Client: This site on a DUF1203 domain-containing protein mixes greasy helical side chains with acidic loop residues and a basic strand. How can a minibinder cover the hydrocarbon and still satisfy the polar groups?

The target sequence is: MTFQIHGLQLPQFQPLFSLDDIALNAIGALRMVADAPNSAPCRVSLADATPGERLLLLNHRHLDVPSSPYRGDGPIFVREAAEERVPAPGEIPDMLGRRLLSARVYDAAWMMLDADVVEGRDLAERLAAWFDDPGVTAIHLHTARRGCFMALASPARA

The starting binder is: QMFFAYQNGSIAVIVKVNVGQYGDGSPHVEIKLTVVPRKDDPKVDFDALLKELQDELDDIEANPSYEATEEVQKAFQKFVDKVKARQ

The two are predicted to dock like this:
Amino acid sequence: MTFQIHGLQLPQFQPLFSLDDIALNAIGALRMVADAPNSAPCRVSLADATPGERLLLLNHRHLDVPSSPYRGDGPIFVREAAEERVPAPGEIPDMLGRRLLSARVYDAAWMMLDADVVEGRDLAERLAAWFDDPGVTAIHLHTARRGCFMALASPARA
Amino acid sequence: QMFFAYQNGSIAVIVKVNVGQYGDGSPHVEIKLTVVPRKDDPKVDFDALLKELQDELDDIEANPSYEATEEVQKAFQKFVDKVKARQ
């Protein structure tokens, strides 16, 4: 079984980019500028921002299923210049490939079946192995240390 | 989740919509209206227009559907259109 990586949809964040800092702070968001390479992973483009790029930092509910005790939210970056990316089946964006990740493996009821810390360079093999179990319907990828949501993986047909 | 936002010199208004799913497949809808006042505008009764918007958002939240984001978009655009027409 192969997999597909999914980023977040741009339209959900687009209205925020023109707000001033007072309005952004009222909804718990911050405008920032990337100051180093590979330091600000965008969840829409599935790519790190380049230094000098404008960003939003905001809280995102990555698992919002009321019946699951694994409901969760946390900080994400979104580049103002982001374009949506649709990785091909089996493709690992470099943003993920260069990092140490926490993989959280779920069934259709969003109950956690398994978890592991995975080097990004090994991620494709590990995802393929997990999706060989038909009970595995989704995998969330978080940064291993800070625990921030990065991306969703789903099973994909050949 | 989805955001809708409108701002001018008098006000900023932001609506956040989350559409989720219960285990039985039924929709779960949560809507939050955030209002940031700036300067008075004697031409526009923002309290009346915001109450109208809040009432529509409350109705959408109380009758959840997977079309909730589109319903919120329509309610929000009606509010924006009324503000622009009165200014």

Consultant: Structures and binding outcomes here are all computational predictions, computed by a model rather than measured. Compare each mutant with the running best, initially that starting binder.

Client: What happens with methionine 2 to arginine and glutamine 21 to lysine in the binder?

Consultant: The modelled interaction is essentially unchanged. On the binder's first strand, Arg2 keeps methionine's contact with target Gln12 but loses Pro11. Position 21 only grazes the target either way.

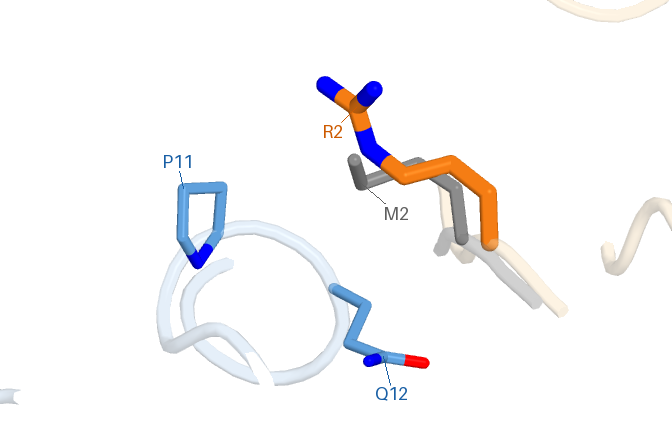
Methionine 2 to arginine near target Pro11 and Gln12, with the old side chain gray, the new one orange and target residues blue. Each close-up shows one of several predicted models, with close polar atoms joined by dashes; the discussion ignores those that don't recur across predictions.

Client: And methionine 2 to asparagine with phenylalanine 4 to valine?

Consultant: That is predicted to weaken binding. Short Asn2 hardly reaches target Gln12, while position 4 still just brushes Pro15. Lost packing may explain it, though Val4 could contribute.

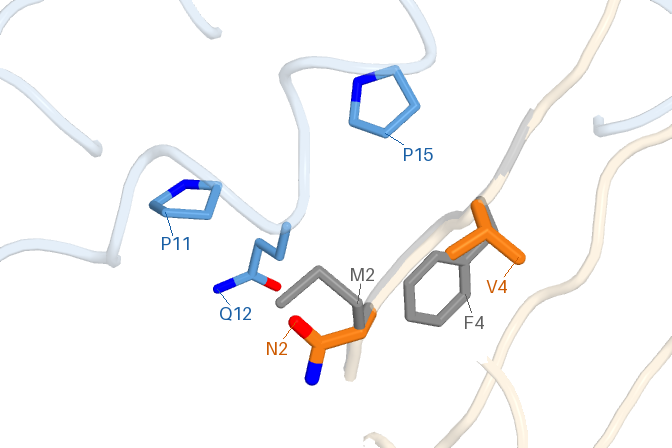
Methionine 2 to asparagine and phenylalanine 4 to valine, with target Pro11, Gln12 and Pro15.

Client: Methionine 2 to arginine with aspartate 55 to glutamate?

Consultant: The calculation is indifferent. Arg2 again rests on target Gln12, suggesting that a long side chain suffices. Binder position 55, in a helix, has no lasting target contact.

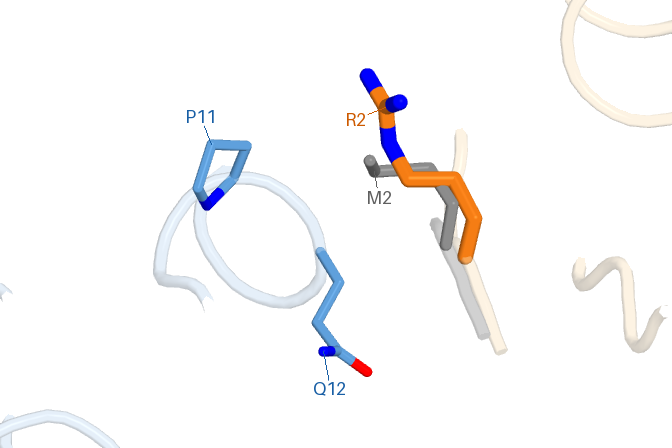
Methionine 2 to arginine beside target Pro11 and Gln12.

Client: What about glutamine 1 to arginine and phenylalanine 3 to methionine?

Consultant: The modelled interaction gets much weaker. Arg1 keeps the hydrogen bond to target His60 and adds contacts with Arg61. However, Phe3 lay against target Leu16, Ile27 and Leu58, with a backbone hydrogen bond to Gln12, and Met3 retains only Leu16. Binder Gly23 also loses its bond to Ser67. I suspect the missing ring.

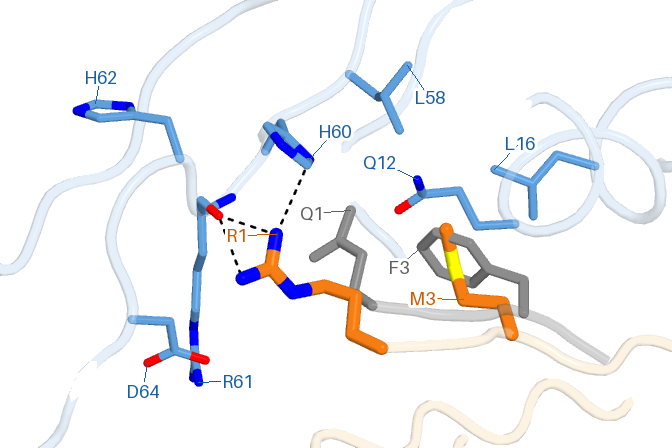
Glutamine 1 to arginine and phenylalanine 3 to methionine, with target Gln12, Leu16, Leu58, His60 and Arg61.

Client: Asparagine 18 to aspartate with arginine 38 to tyrosine?

Consultant: This mutant is superior by the score and becomes the running best. On the second strand, Asp18 turns a glancing contact into a salt bridge with target Arg61, albeit near the like-charged Asp64. In a loop, Tyr38 trades a salt bridge with target Asp20 for a hydrogen bond and packs against Ile22, plausibly suiting that mixed surface. Binder Gln7 also gains a bond to Asp20.

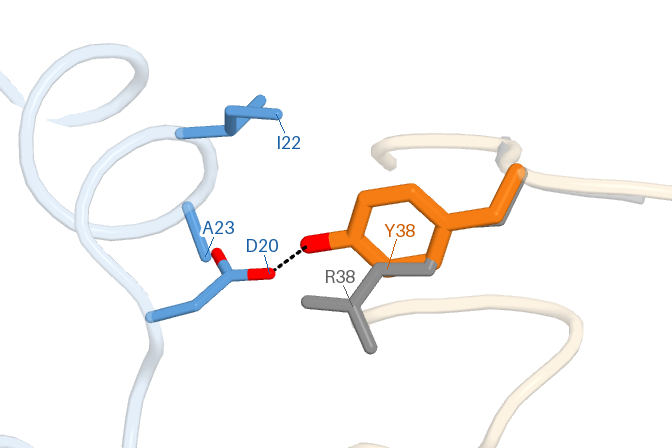
Arginine 38 to tyrosine, with target Asp20, Ile22 and Ala23.

Client: Alanine 5 to glutamine with aspartate 18 to glutamate?

Consultant: The calculation disfavors them. Glu18 keeps the salt bridge, and Gln5 adds hydrogen bonds to target Ser18 and the Pro15 backbone. But binder Gln7 loses its bonds to Asp20, and Phe3 leaves Leu58. The larger residue at 5 may displace its neighbors.

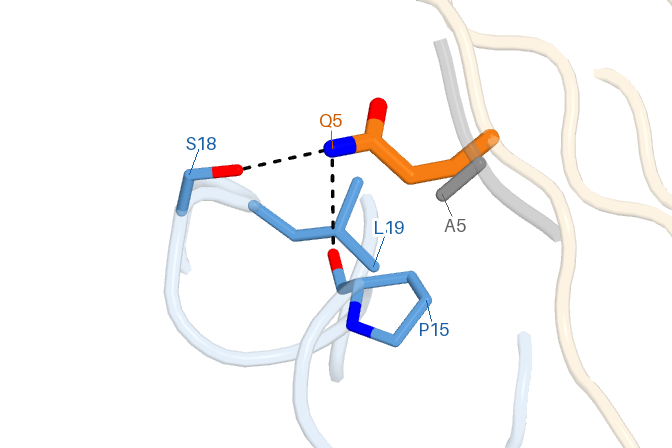
Alanine 5 to glutamine, with target Pro15, Ser18 and Leu19.

Client: How do alanine 5 to valine and isoleucine 14 to leucine fare?

Consultant: They are predicted to impair binding severely. Position 5 still meets target Pro15 and Leu19, and position 14 still meets Leu19 and Ile27, while binder Gln7 bonds to the Ser18 backbone instead of Asp20. These contacts hardly explain so large a drop; the fit around Leu19 may be sensitive to shape.

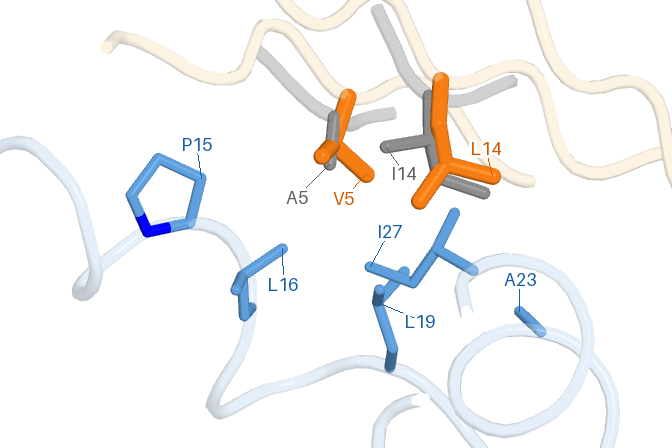
Alanine 5 to valine and isoleucine 14 to leucine, with target Pro15, Leu19 and Ile27.

Client: Phenylalanine 3 to tryptophan and tyrosine 22 to aspartate?

Consultant: The modelled interaction gets stronger, making this the running best. Trp3 covers target Leu16 and Ile27 but not Leu58, Asp22 gives up most of tyrosine's packing on Pro66, and binder Gly23 loses its bond to Ser67. The contacts don't account for the gain, though a broader ring may suit the greasy patch.

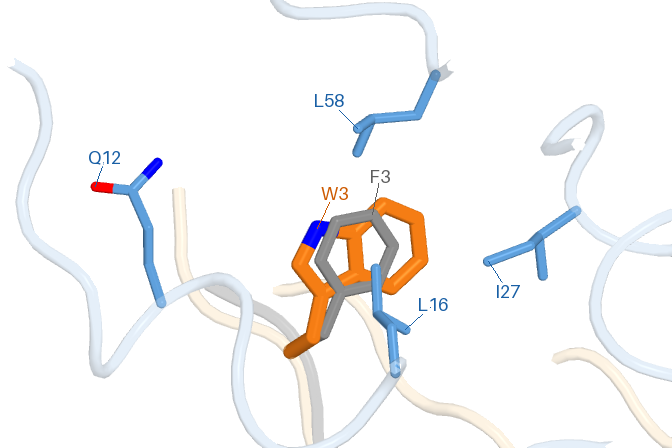
Phenylalanine 3 to tryptophan, with target Leu16, Ile27 and Leu58.

Client: Alanine 12 to valine with glutamate 30 to tyrosine?

Consultant: That pair is inferior by the score. Val12 gains packing on target Ala23, but Tyr30, on the third strand, forfeits the salt bridge to Arg61. Binder Ala5 also leaves Leu19, and Gln7 loses its bonds to Asp20. Either the lost charge or the added bulk could be responsible.

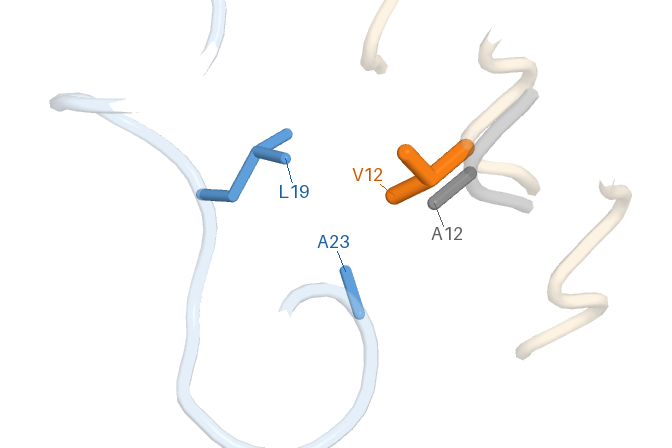
Alanine 12 to valine beside target Leu19 and Ala23.

Client: Glycine 20 to serine and glycine 23 to leucine?

Consultant: These are predicted to strengthen binding, and both join the running best. The glycines offered little contact. Now Ser20 hydrogen-bonds to the backbone of target Asp64, and Leu23, in a loop, nestles against Val65, Ser67 and Ala109. Binder Asp22 also packs on Pro66 and bonds to Ser67. Covering more of these target loops probably helps.

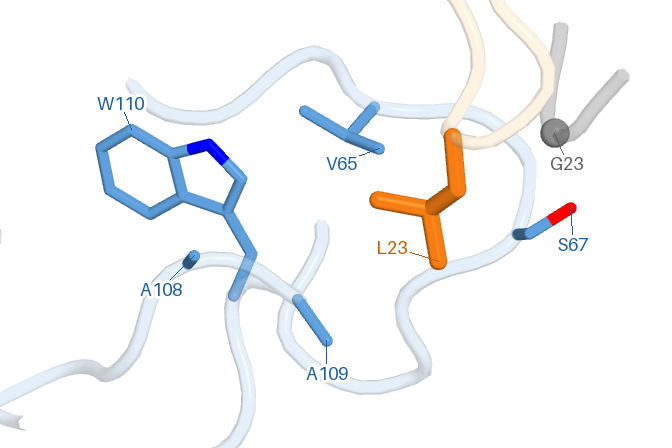
Glycine 23 to leucine, with target Val65, Ser67 and Ala109.

Client: What of glutamine 1 to tyrosine with tryptophan 3 to leucine?

Consultant: The calculation strongly disfavors this mutant. Tyr1 keeps target His60 but trades Arg61 for Gln12. Leu3 holds Leu16 and loses Ile27, while binder Ser20 and Asp22 slip off Asp64 and Pro66. Ring loss again accompanies a large drop, but position 1 changes both times too.

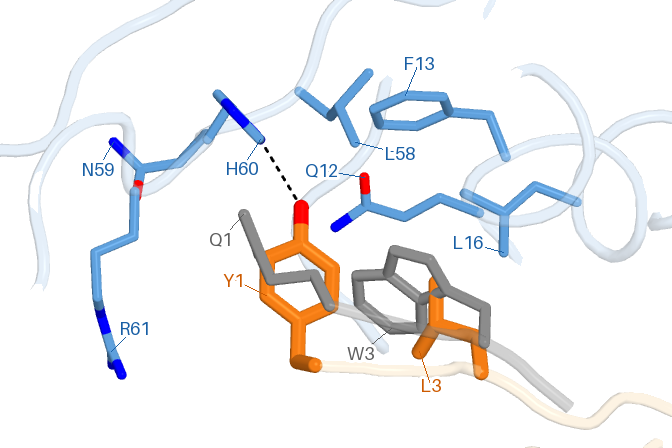
Glutamine 1 to tyrosine and tryptophan 3 to leucine, with target Gln12, Leu16, His60 and Arg61.

Client: Glutamine 7 to serine and serine 20 to isoleucine?

Consultant: Predicted binding stays about level, so the running best stands. Ser7 loses contact with target Asp20, and Ile20 swaps the Asp64 hydrogen bond for packing on Asp64 and Pro66. Those bonds may be dispensable, or the new packing may compensate.

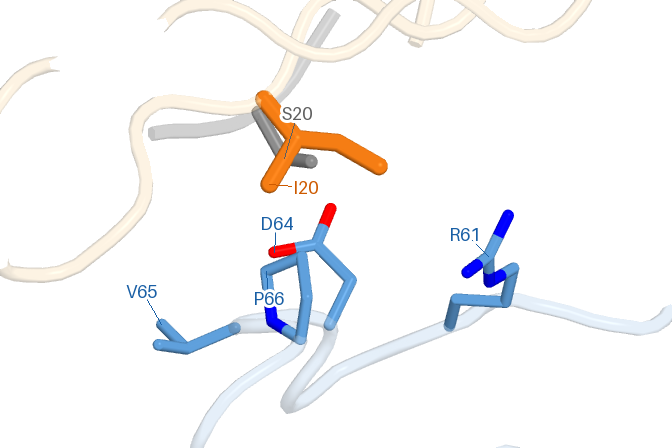
Serine 20 to isoleucine, with target Asp64 and Pro66.

Client: Phenylalanine 4 to tryptophan with aspartate 18 to asparagine?

Consultant: The score scarcely moves. Either ring only skims target Pro15. Asn18 loses the Arg61 salt bridge but also relieves the like-charge approach to Asp64, and these effects may cancel.

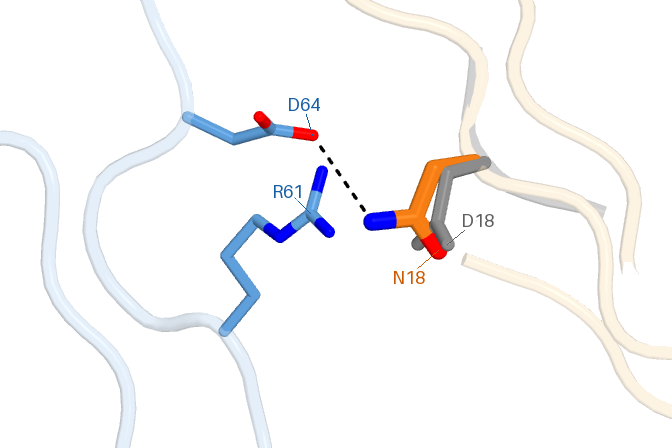
Aspartate 18 to asparagine near target Arg61 and Asp64.

Client: Glutamine 7 to lysine and aspartate 18 to tyrosine?

Consultant: The modelled interaction holds steady. Lys7 touches target Asp20 without glutamine's hydrogen bonds, and Tyr18 leans on Arg61 in place of the salt bridge. Binder Gln1 loses its bond to His60, while Ile14 gains Ala23. Positions 7 and 18 look tolerant.

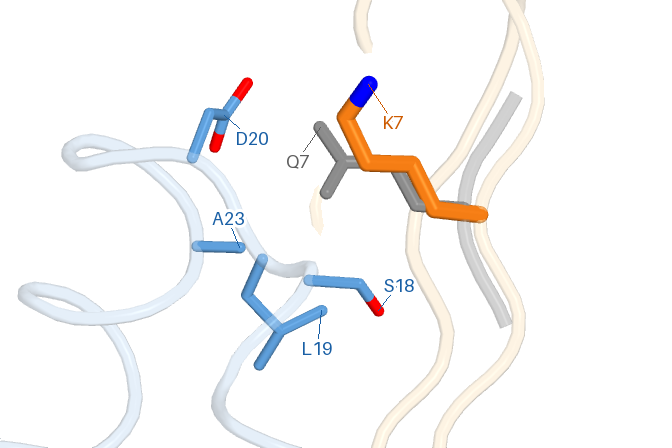
Glutamine 7 to lysine, with target Leu19 and Asp20.

Client: Aspartate 18 to glutamate with glutamine 21 to lysine?

Consultant: The calculation has no preference. Glu18 bridges to target Arg61 while avoiding Asp64, though binder Gln1 loses Arg61. Lys21 stays peripheral. This points to Gln5 as the likelier cause of the earlier setback involving Glu18.

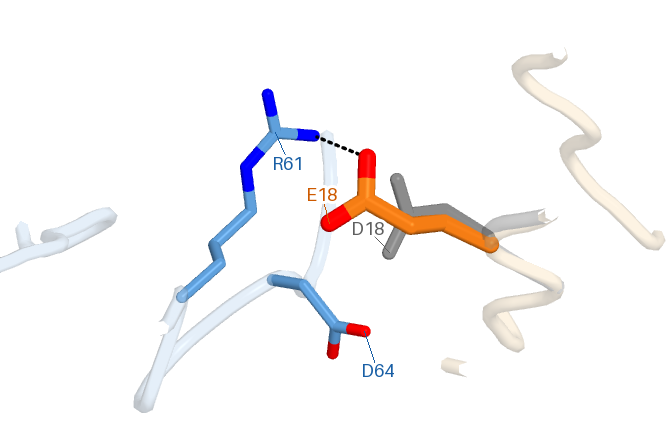
Aspartate 18 to glutamate near target Arg61 and Asp64.

Client: Aspartate 18 to asparagine with arginine 86 to glutamine?

Consultant: No real change in binding is predicted. Asn18 again drops the bridge to target Arg61, and binder position 86, in a helix, stays clear of the target. By inference, Tyr38 probably matters more than Asp18 in their shared gain.

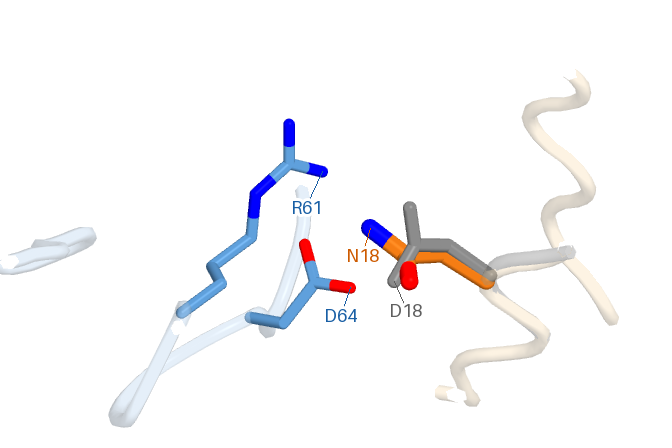
Aspartate 18 to asparagine, with target Arg61 and Asp64.

Client: Which design comes out ahead?

Consultant: The one carrying the replacements Trp3, Asp18, Ser20, Asp22, Leu23 and Tyr38. It is far superior to the start by the score, with a confidently modelled interface.

Its sequence is: QMWFAYQNGSIAVIVKVDVSQDLDGSPHVEIKLTVVPYKDDPKVDFDALLKELQDELDDIEANPSYEATEEVQKAFQKFVDKVKARQ

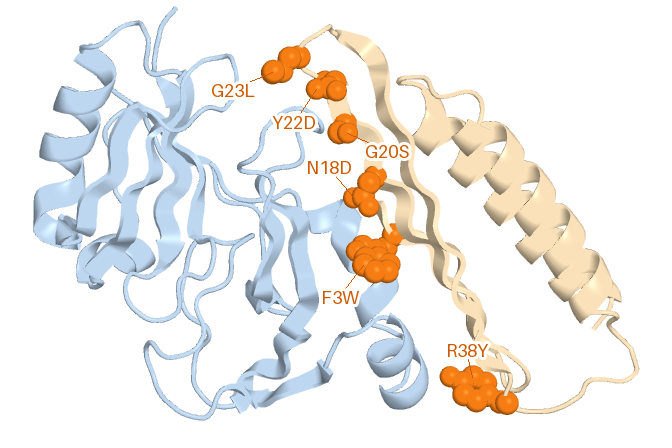
The final complex, with the target pale blue, the binder pale orange and side chains that differ from the start as orange spheres.

Client: So what does this target want?

Consultant: With the caution that replacements come in pairs, the predictions favor a large aromatic at binder position 3 over target Leu16 and Ile27, and small Ala5 alongside Ile14 at target Leu19. They favor binder Tyr38 for its hydrogen bond to Asp20 and packing on Ile22, and keeping binder Glu30 opposite Arg61. Against the target's loops, they favor serine or isoleucine at 20, aspartate at 22 and leucine at 23. Binder positions 7, 18 and 21 are permissive.

The calculations argue against losing the ring at 3 while altering Gln1, enlarging Ala5, pairing Asn2 with Val4, or pairing Val12 with Tyr30. Here, an extra hydrogen bond or salt bridge alone does not guarantee stronger predicted binding.